# Tracing a nanobody interface with an HPr family protein

The target, an HPr family phosphocarrier protein from Bacillaceae: MYEIISSDLKINKKLPITQIMALYQTVRNYDGNVYFLSNHKVIDAAKLSKLVSLMLTLNEKSSIKVVIEGQKVQNMINKVTNCCGTAAEKNQNNYKFYVNPTDTVQIL

The starting binder, a nanobody (VHH): EVQLVESGGGQVETGGSLRLSCQASGSSDDIDDYAWFRQRPGKEREFVATIDVDDGETTYGSSVKGRFTISRDNAKSTVYLQMNSLKPEDTAVYYCYAQTRSSDSWGQGTQVTVSS

Structure prediction before any mutation:
């Protein structure tokens, strides 16, 4: 089943590079797509240069939106949050959608 | 498939400079990002620097920022790491990394040794 989930993450402090690399590897192993939305831009988390640039330049107490599309998106959002460890807080309200393979969903 | 070959490693005194090169071949037009990683003795491989092929954006690990510079030559499919103000802590095997949309490629590594 193809799913889309979005969640807001509040960044309490900068992630160490080791956590950023763990996040990158988690994304590269996922059979789906992971995006971060920041300042009207969409960052593909599977692209190393953009992920590292985003995560190293985030200010403390920043908020970013993560969007995950694929299968088992609840498991994947939990993995992304766990890679952030104590540096990020999960939003209590996630938005999840189920789509048919032929439908499209615009990410806002 | 992408093949990567590093060169330019060697021995240098503290405070010295080295320039590493990484030549990409094969499907090198498909590369989205280049990066350098290193593995210090007894440590896990760690991130050094990355460069975006499309817009040239660079990012550095905190231990090398201000001392190392990643750059590339599009015409030659080559990425460089200029290492200045070298310290004994920079002693490591340096690995070139390239990613495409669907694959990751690693070089075999080049040794850098910084003597006191």
């Amino acid at each position: 089943m193809y799913e889309i989930i979005s969640s807001d993450l509040k960044i309490n402090k900068k992630l160490p590079i080791t956590q950023i690399m763990a996040l990158y590897q988690t994304v590269r192993n996922y059979d789906g797509n992971v995006y971060f939305l920041s300042n009207h831009k969409v960052i593909d988390a599977a692209k190393l240069s953009k992920l590292v640039s985003l995560m190293l330049t985030l200010n403390e107490k920043s908020s970013i939106k993560v969007v995950i599309e694929g299968q088992k998106v609840q498991n994947m959002i939990n993995k992304v949050t766990n890679c952030c460890g104590t540096a990020a807080e999960k939003n209590q309200n996630n938005y999840k959608f189920y789509v048919n393979p032929t439908d499209t969903v615009q990410i806002l | 498939e992408v093949q990567l070959v590093e060169s330019g490693g060697g021995q240098v005194e503290t405070g010295g400079s080295l320039r590493l090169s990484c030549q990409a071949s094969g499907s090198s037009d498909d590369i989205d990002d280049y990066a350098w990683f290193r593995q210090r003795p007894g440590k896990e491989r760690e991130f050094v620097a990355t460069i975006d092929v499309d817009d040239g954006e660079t990012t550095y690990g905190s231990s090398v920022k201000g001392r190392f510079t990643i750059s590339r030559d599009n015409a030659k499919s080559t990425v460089y790491l200029q290492m200045n103000s070298l310290k004994p802590e920079d002693t490591a095997v340096y690995y070139c990394y390239a990613q495409t949309r669907s694959s990751d490629s690693w070089g075999q590594g080049t040794q850098v040794t910084v003597s006191s």

The site is mostly helical. On the target, Ile17, Met21, Leu48, Val52 and Leu56 offer nonpolar surface, while Lys47, Lys50 and Arg28 carry positive charge. Tyr24, Gln25, Ser49 and Ser53 add polar groups, and Ala46 lies in a loop with Lys47. The nanobody approaches with its three CDR loops and its framework residues Phe37 and Phe47. Numbering is sequential along each chain and follows no antibody scheme.

All structures and outcomes here are computed rather than measured, so real binding may differ. Each round alters the template, meaning the best design so far, and is compared with it.

## Round 1: Asp104Tyr

In the Asp104Tyr variant, recognition of the target is predicted to be poorer. The binder's Asp104, in CDR3, forms a salt bridge with target Arg28, whereas the uncharged tyrosine rests against target Gln25. CDR1 rearranges too: the binder's Asp32 and Asp33 leave target Lys47 and pair with Arg28. This suggests that removing the charge disturbs the wider interface in this setting. The starting design remains the template.

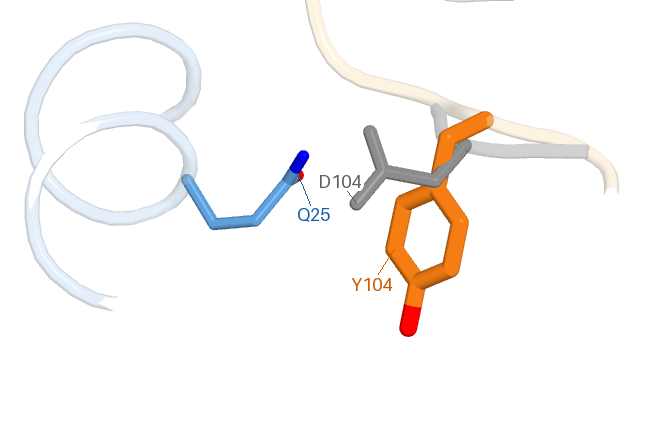
Asp104Tyr near target Gln25, with the old binder laid onto the new pose and the old side chain in gray, the new one in orange and target residues in blue. Throughout, dashed lines are the polar contacts of just the one model drawn; the text follows the consensus of the predictions, so the two can differ.

## Round 2: Asp52Asn + Asp55Gln

With Asp52Asn + Asp55Gln, the binder is expected to grip the target far less well. In the template's CDR2, Asp52 pairs with target Lys47 and Lys50 and hydrogen-bonds to Ser49, while the binder's Asp55 also pairs with Lys50. Amides can hydrogen-bond but carry no charge, and the variant has no reliable modelled pose. Lost attraction to the lysines is a plausible cause, though the two substitutions cannot be judged separately. Neither is kept.

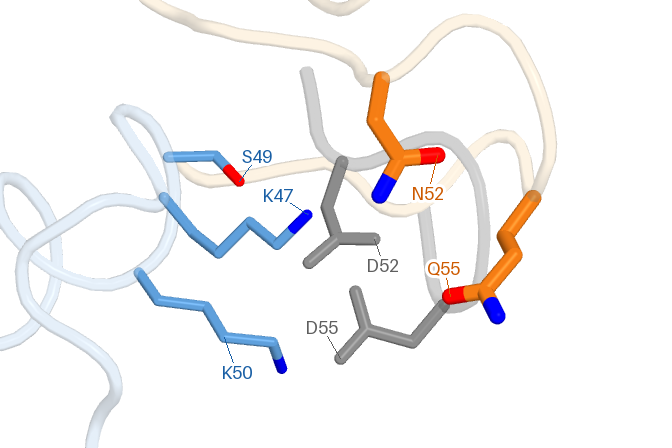
Asp52Asn + Asp55Gln, shown with target Lys47, Ser49 and Lys50.

## Round 3: Asp52Leu + Ser103Leu

Under Asp52Leu + Ser103Leu, predicted affinity drops sharply, and the binder cannot be placed with confidence. Leucine at binder position 52 can reproduce neither the salt bridges to the target's lysines nor the hydrogen bond to its Ser49. The binder's Ser103, in CDR3, meets target Arg28 through its backbone, which leucine retains. Chemistry therefore points toward position 52, but the pair does not prove it. The template is unchanged.

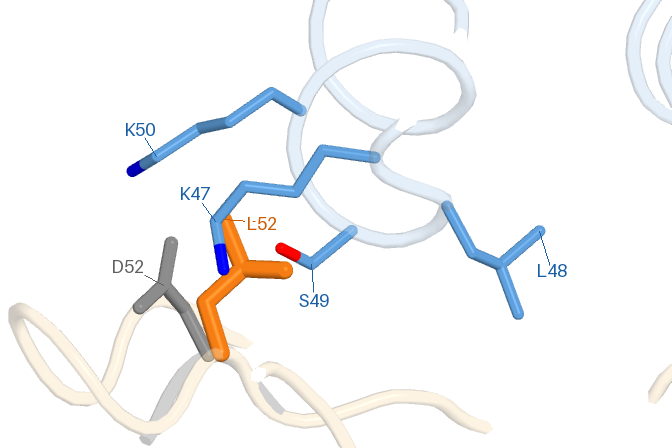
Asp52Leu beside target Lys47, Leu48, Ser49 and Lys50, with the variant laid onto the earlier design's pose.

## Round 4: Asp52Glu

In the Asp52Glu variant, computed recognition of the target is much poorer, again without a trustworthy pose. Glutamate keeps the negative charge and adds only a methylene group, so charge alone is not enough at this binder position. The shorter aspartate probably holds its carboxylate at the right distance from target Lys47, Ser49 and Lys50. Asp52 stays.

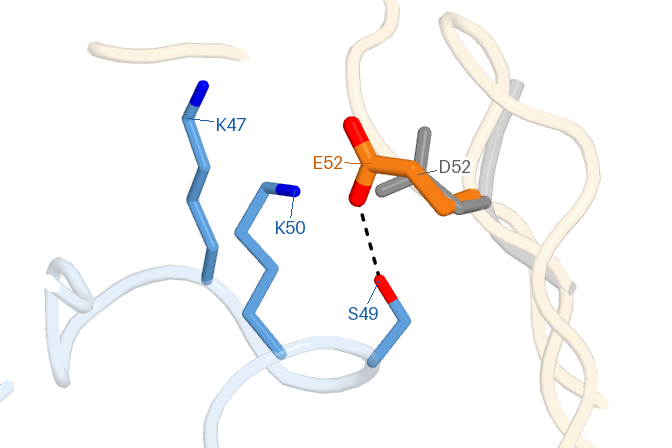
Asp52Glu, shown with target Lys47, Ser49 and Lys50.

## Round 5: Tyr97Phe

With Tyr97Phe, the binder is predicted to grip the target better. Its Tyr97, in CDR3, hydrogen-bonds to target Tyr24 and lies against Leu48. Phenylalanine lacks the hydroxyl and packs against both residues. The binder's Gln99 and Asp104 also close in on Tyr24, with Asp104 gaining a hydrogen bond to it. A nonpolar ring seems to suit this spot, leaving polar contacts to its neighbours. This variant becomes the template.

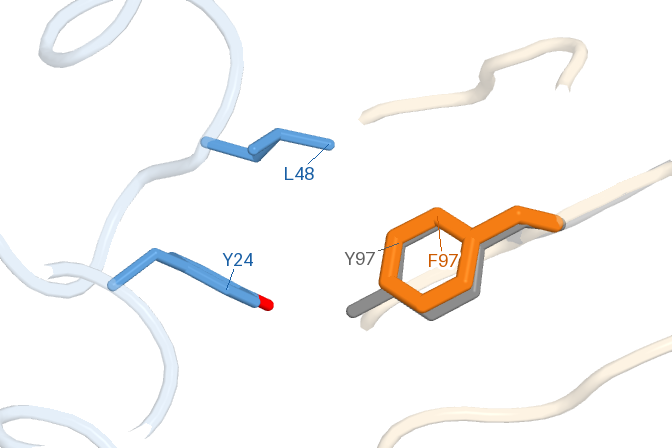
Tyr97Phe, shown with target Tyr24 and Leu48.

## Round 6: Phe97Gly

Under Phe97Gly, modelled affinity goes down. Glycine has no side chain to lay against target Tyr24 and Leu48, and it makes no lasting contact. The binder's Asp32 and Asp33 also lose polar links to target Lys47, although its Asp54 gains a salt bridge there. Removing the ring likely leaves nonpolar surface poorly covered. The template keeps Phe97.

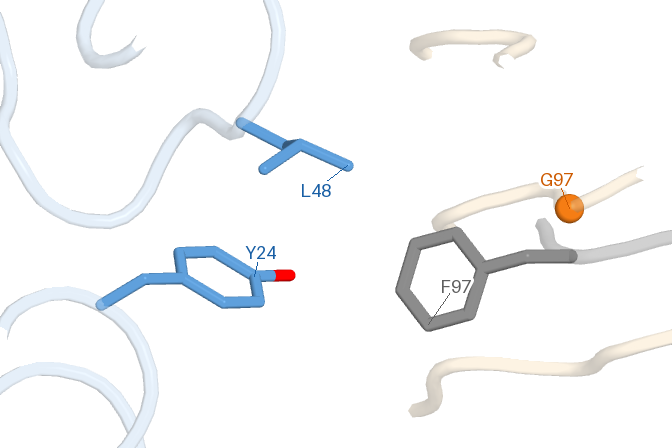
Phe97Gly, shown with target Tyr24 and Leu48.

## Round 7: Asp33Asn

In the Asp33Asn variant, recognition of the target is predicted to be intact. The binder's Asp33, in CDR1, forms a salt bridge with target Lys47 and hydrogen-bonds to Ser49 and to the backbone of Leu48 and Ser49. Asparagine retains only the packing against Ser49. The binder's Asp32 also loses its bond to Lys47, but its Asp54 pairs with that lysine and may compensate. With no clear gain, the template stands.

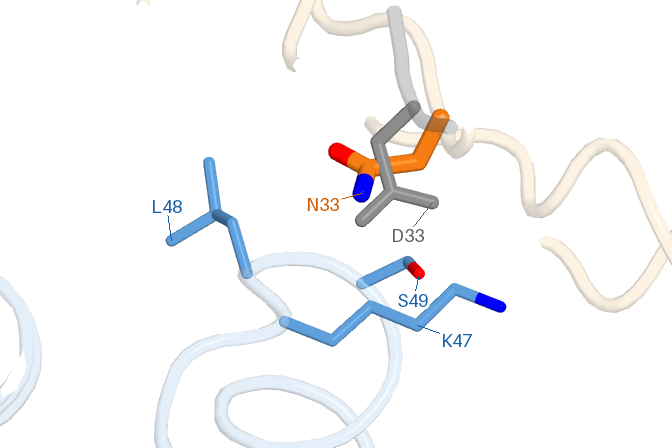
Asp33Asn, shown with target Lys47, Leu48 and Ser49.

## Round 8: Asp33Tyr

With Asp33Tyr, the binder's expected grip on the target is far weaker, and no dependable pose emerges. Since asparagine is tolerated, the missing charge is unlikely to be the whole reason. The binder's Asp33 sits close to the target backbone at Leu48 and Ser49, where a large ring probably cannot fit. The substitution is dropped.

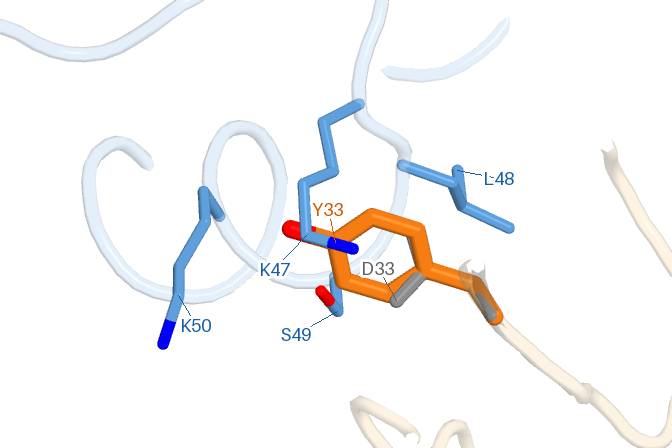
Asp33Tyr beside target Lys47, Leu48, Ser49 and Lys50, with the variant laid onto the earlier design's pose.

## Round 9: Ser103Lys

Under Ser103Lys, predicted affinity holds steady. Serine and lysine at this binder position make the same backbone hydrogen bond to target Arg28. A contact made by the main chain can survive a very different side chain, here even a positive one near an arginine. The template retains Ser103.

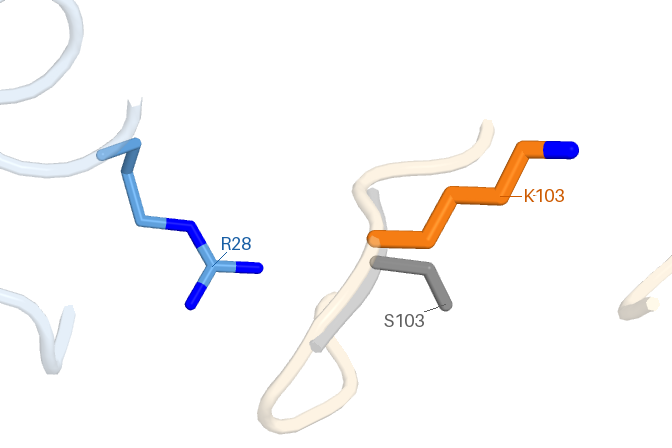
Ser103Lys, shown with target Arg28.

## Round 10: Ala35Leu

In the Ala35Leu variant, computed recognition of the target is about the same. The binder's Ala35, in CDR1, only grazes target Leu48, whereas leucine packs against it. The binder's Phe37 also reaches target Ile17 and its Asp54 pairs with Lys47, but its Phe97 loses contact with target Tyr24. The hydrogen bond to target Ser53 passes from the binder's Glu57 to its Thr59. Gains and losses appear to cancel, and Ala35 stays.

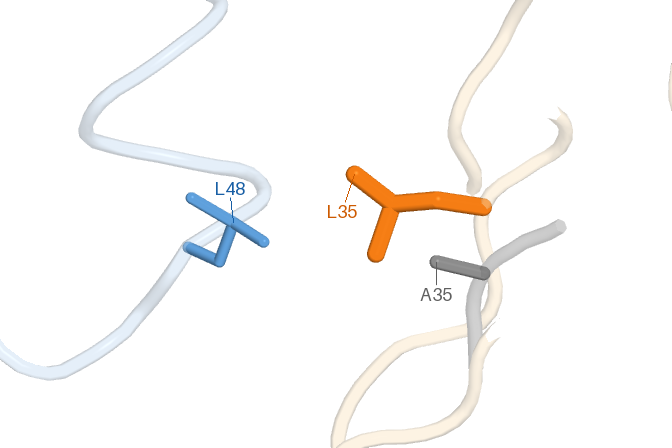
Ala35Leu, shown with target Leu48.

## Round 11: Ser103Trp + Asp104Tyr

With Ser103Trp + Asp104Tyr, the binder is predicted to hold the target more firmly. Its Trp103 preserves the backbone bond to target Arg28. At binder position 104, the salt bridge to Arg28 and the hydrogen bond to Tyr24 give way to tyrosine packing against both target residues. Aromatic rings can lie favorably against other rings and against arginine's flat, charged end. The binder's Asp54 also gains a salt bridge to target Lys47.

Asp104Tyr alone fares worse in round 1, where it contacts target Gln25. The difference could come from the binder's Trp103, its Phe97 or both, so the credit belongs to the pair in this setting. Both substitutions enter the template.

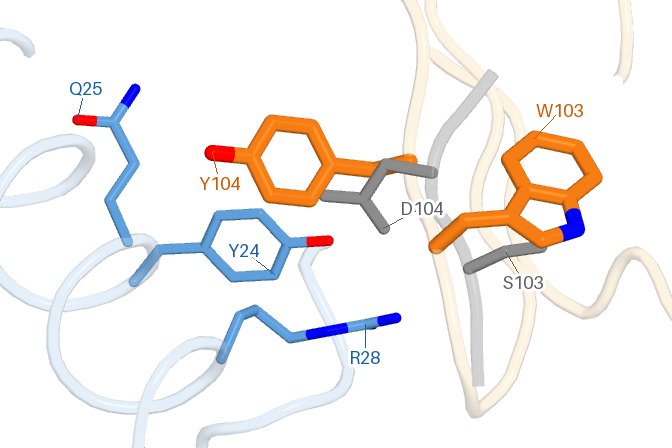
Ser103Trp + Asp104Tyr, shown with target Tyr24, Gln25 and Arg28.

## Round 12: Asp32Gln + Thr59Met

Under Asp32Gln + Thr59Met, modelled affinity is essentially unchanged. The binder's Asp32 has a backbone hydrogen bond to target Lys47, while glutamine merely brushes Lys47 and Arg28. In CDR2, the binder's Thr59 hardly reaches the target, and the longer methionine settles against target Ser53 and Leu56. The substitutions may offset each other, or each may matter little. Neither is carried forward.

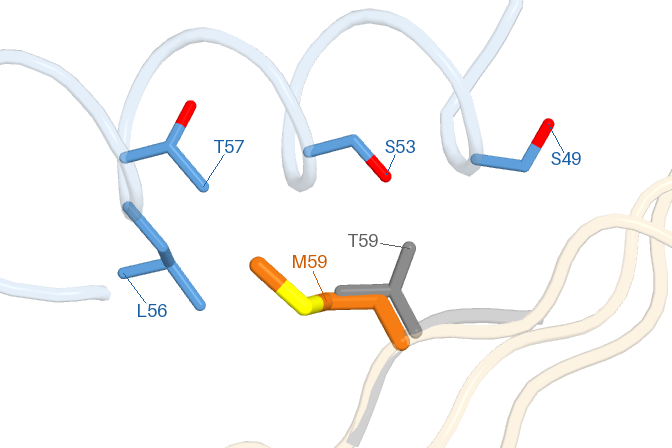
Thr59Met, shown with target Ser49, Ser53, Leu56 and Thr57.

## Round 13: Asp32Thr

In the Asp32Thr variant, recognition of the target is predicted to be better. Threonine gives up the backbone bond to target Lys47 and only skims that residue. The binder's Asp54 and Gln99 also lose contacts with Lys47, and its Asp33 loses the bond to the backbone of target Leu48. These losses do not explain the improvement. This variant becomes the template.

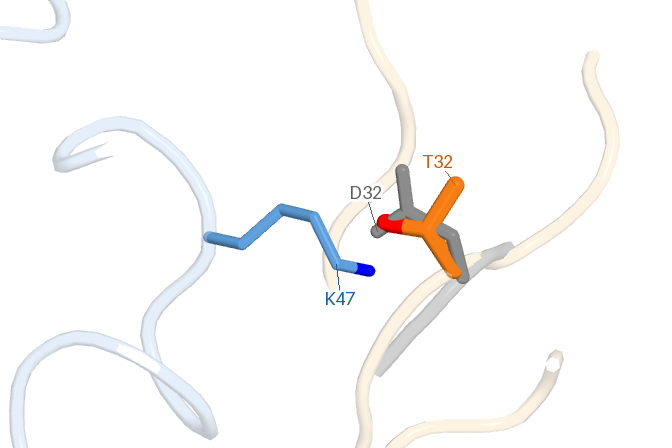
Asp32Thr, shown with target Lys47.

## Round 14: Asp52His

With Asp52His, the binder is expected to grip the target worse. Histidine still packs against target Lys50 and makes a hydrogen bond to Ser49, but the aspartate's salt bridges to Lys47 and Lys50 disappear. The binder's Asp33 also loses its salt bridge to Lys47, while its Thr32 moves against that lysine. Taken with glutamate's result, this suggests that binder position 52 needs both negative charge and short reach. Asp52 remains.

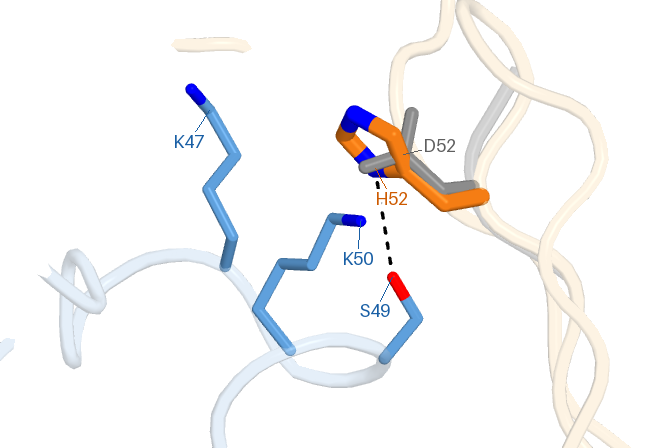
Asp52His, shown with target Lys47, Ser49 and Lys50.

## Round 15: Thr50Arg

Under Thr50Arg, computed affinity falls steeply, and the complex has no convincing pose. The binder's Thr50, in CDR2, is a small residue resting against target Ser49. Arginine is much longer and brings positive charge toward target Lys47 and Lys50. Crowding, repulsion or both could be responsible. The template is unchanged.

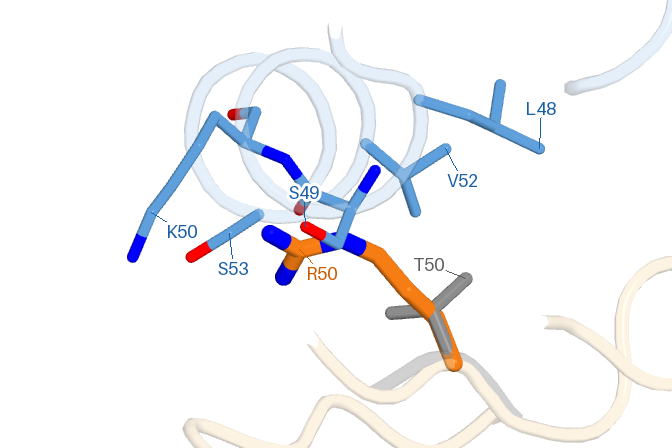
Thr50Arg beside target Leu48, Ser49, Lys50, Val52 and Ser53, with the variant laid onto the earlier design's pose.

## Round 16: Phe97Leu + Thr100Gly

In the Phe97Leu + Thr100Gly variant, predicted recognition of the target is poorer. The binder's Leu97 still meets target Leu48 but misses Tyr24. Its Gly100 keeps the backbone bond that threonine makes to target Arg28. Reduced packing and a more flexible CDR3 are both possible causes, and this round cannot separate them. Neither substitution is kept.

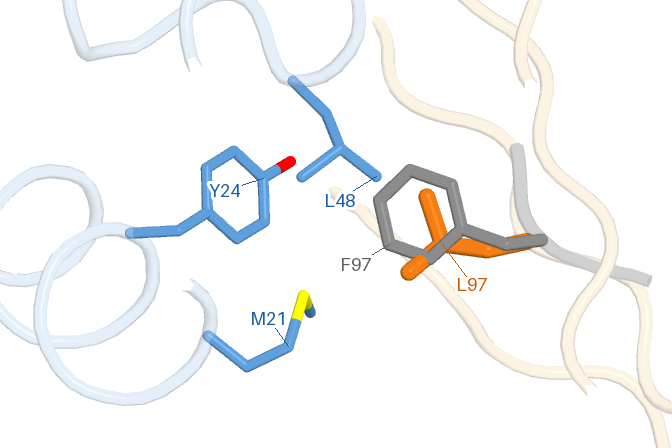
Phe97Leu, shown with target Met21, Tyr24 and Leu48.

## Round 17: Phe97Asn

With Phe97Asn, the binder's modelled grip is much weaker, and its position on the target becomes uncertain. Asparagine puts a small polar amide where the ring covers target Tyr24 and Leu48. Burying that amide without good partners may cost more than leaving a gap, which would fit the milder loss with glycine. Phe97 stays.

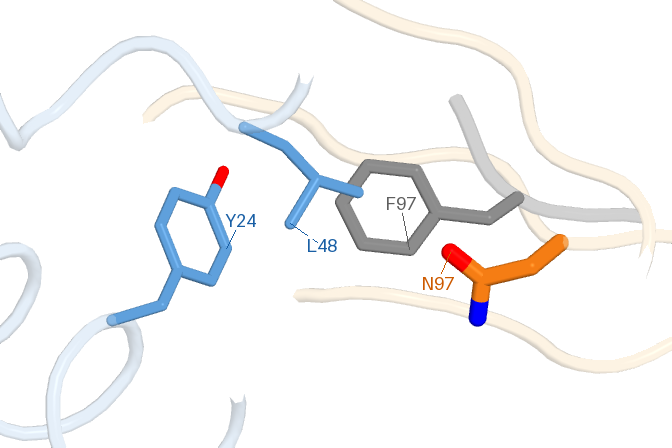
Phe97Asn, shown with target Tyr24 and Leu48.

## The resulting design

The best design is the template from round 13, carrying Asp32Thr + Tyr97Phe + Ser103Trp + Asp104Tyr. It is predicted to bind far better than the starting nanobody, with a confidently modelled interface.

Its sequence: EVQLVESGGGQVETGGSLRLSCQASGSSDDITDYAWFRQRPGKEREFVATIDVDDGETTYGSSVKGRFTISRDNAKSTVYLQMNSLKPEDTAVYYCFAQTRSWYSWGQGTQVTVSS

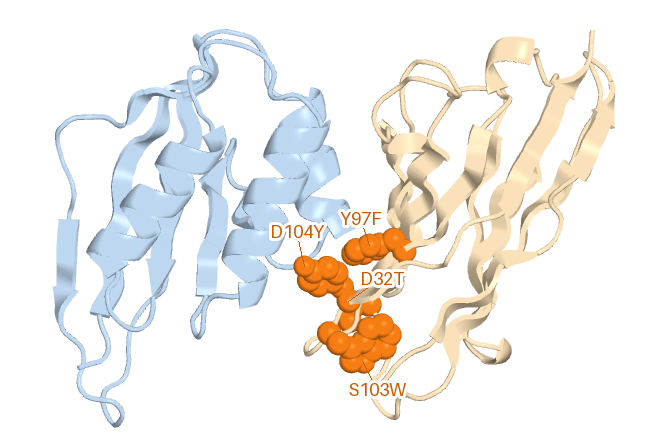
The whole final complex, with the target in pale blue, the binder in pale orange and the side chains that differ from the start as orange spheres.

## What this target wants from a binder

Around target Lys47, Ser49 and Lys50, the predictions favor an acidic binder surface made of Asp33, Asp52, Asp55 and Glu57. Aspartate is preferred over every alternative tried at position 52, including glutamate. Position 33 seems to need compactness more than charge, and the small Thr50 is preferred to arginine.

Against target Tyr24 and Leu48, they favor a nonpolar aromatic ring at binder position 97, with Gln99 supplying hydrogen bonds alongside. The framework's Phe37, Phe47 and Trp106 cover the target's remaining nonpolar patch, from Ile17 and Met21 to Val52 and Leu56, although none is varied here.

Target Arg28 is held by the CDR3 backbone at binder positions 100, 101 and 103 and by the ring of Tyr104, which is favored in the company of Trp103 and Phe97. Threonine is preferred to aspartate at binder position 32, for reasons the contacts leave open.

The predictions argue against replacing the binder's Asp52, placing a bulky ring at 33 or arginine at 50, and shrinking position 97 or making it polar.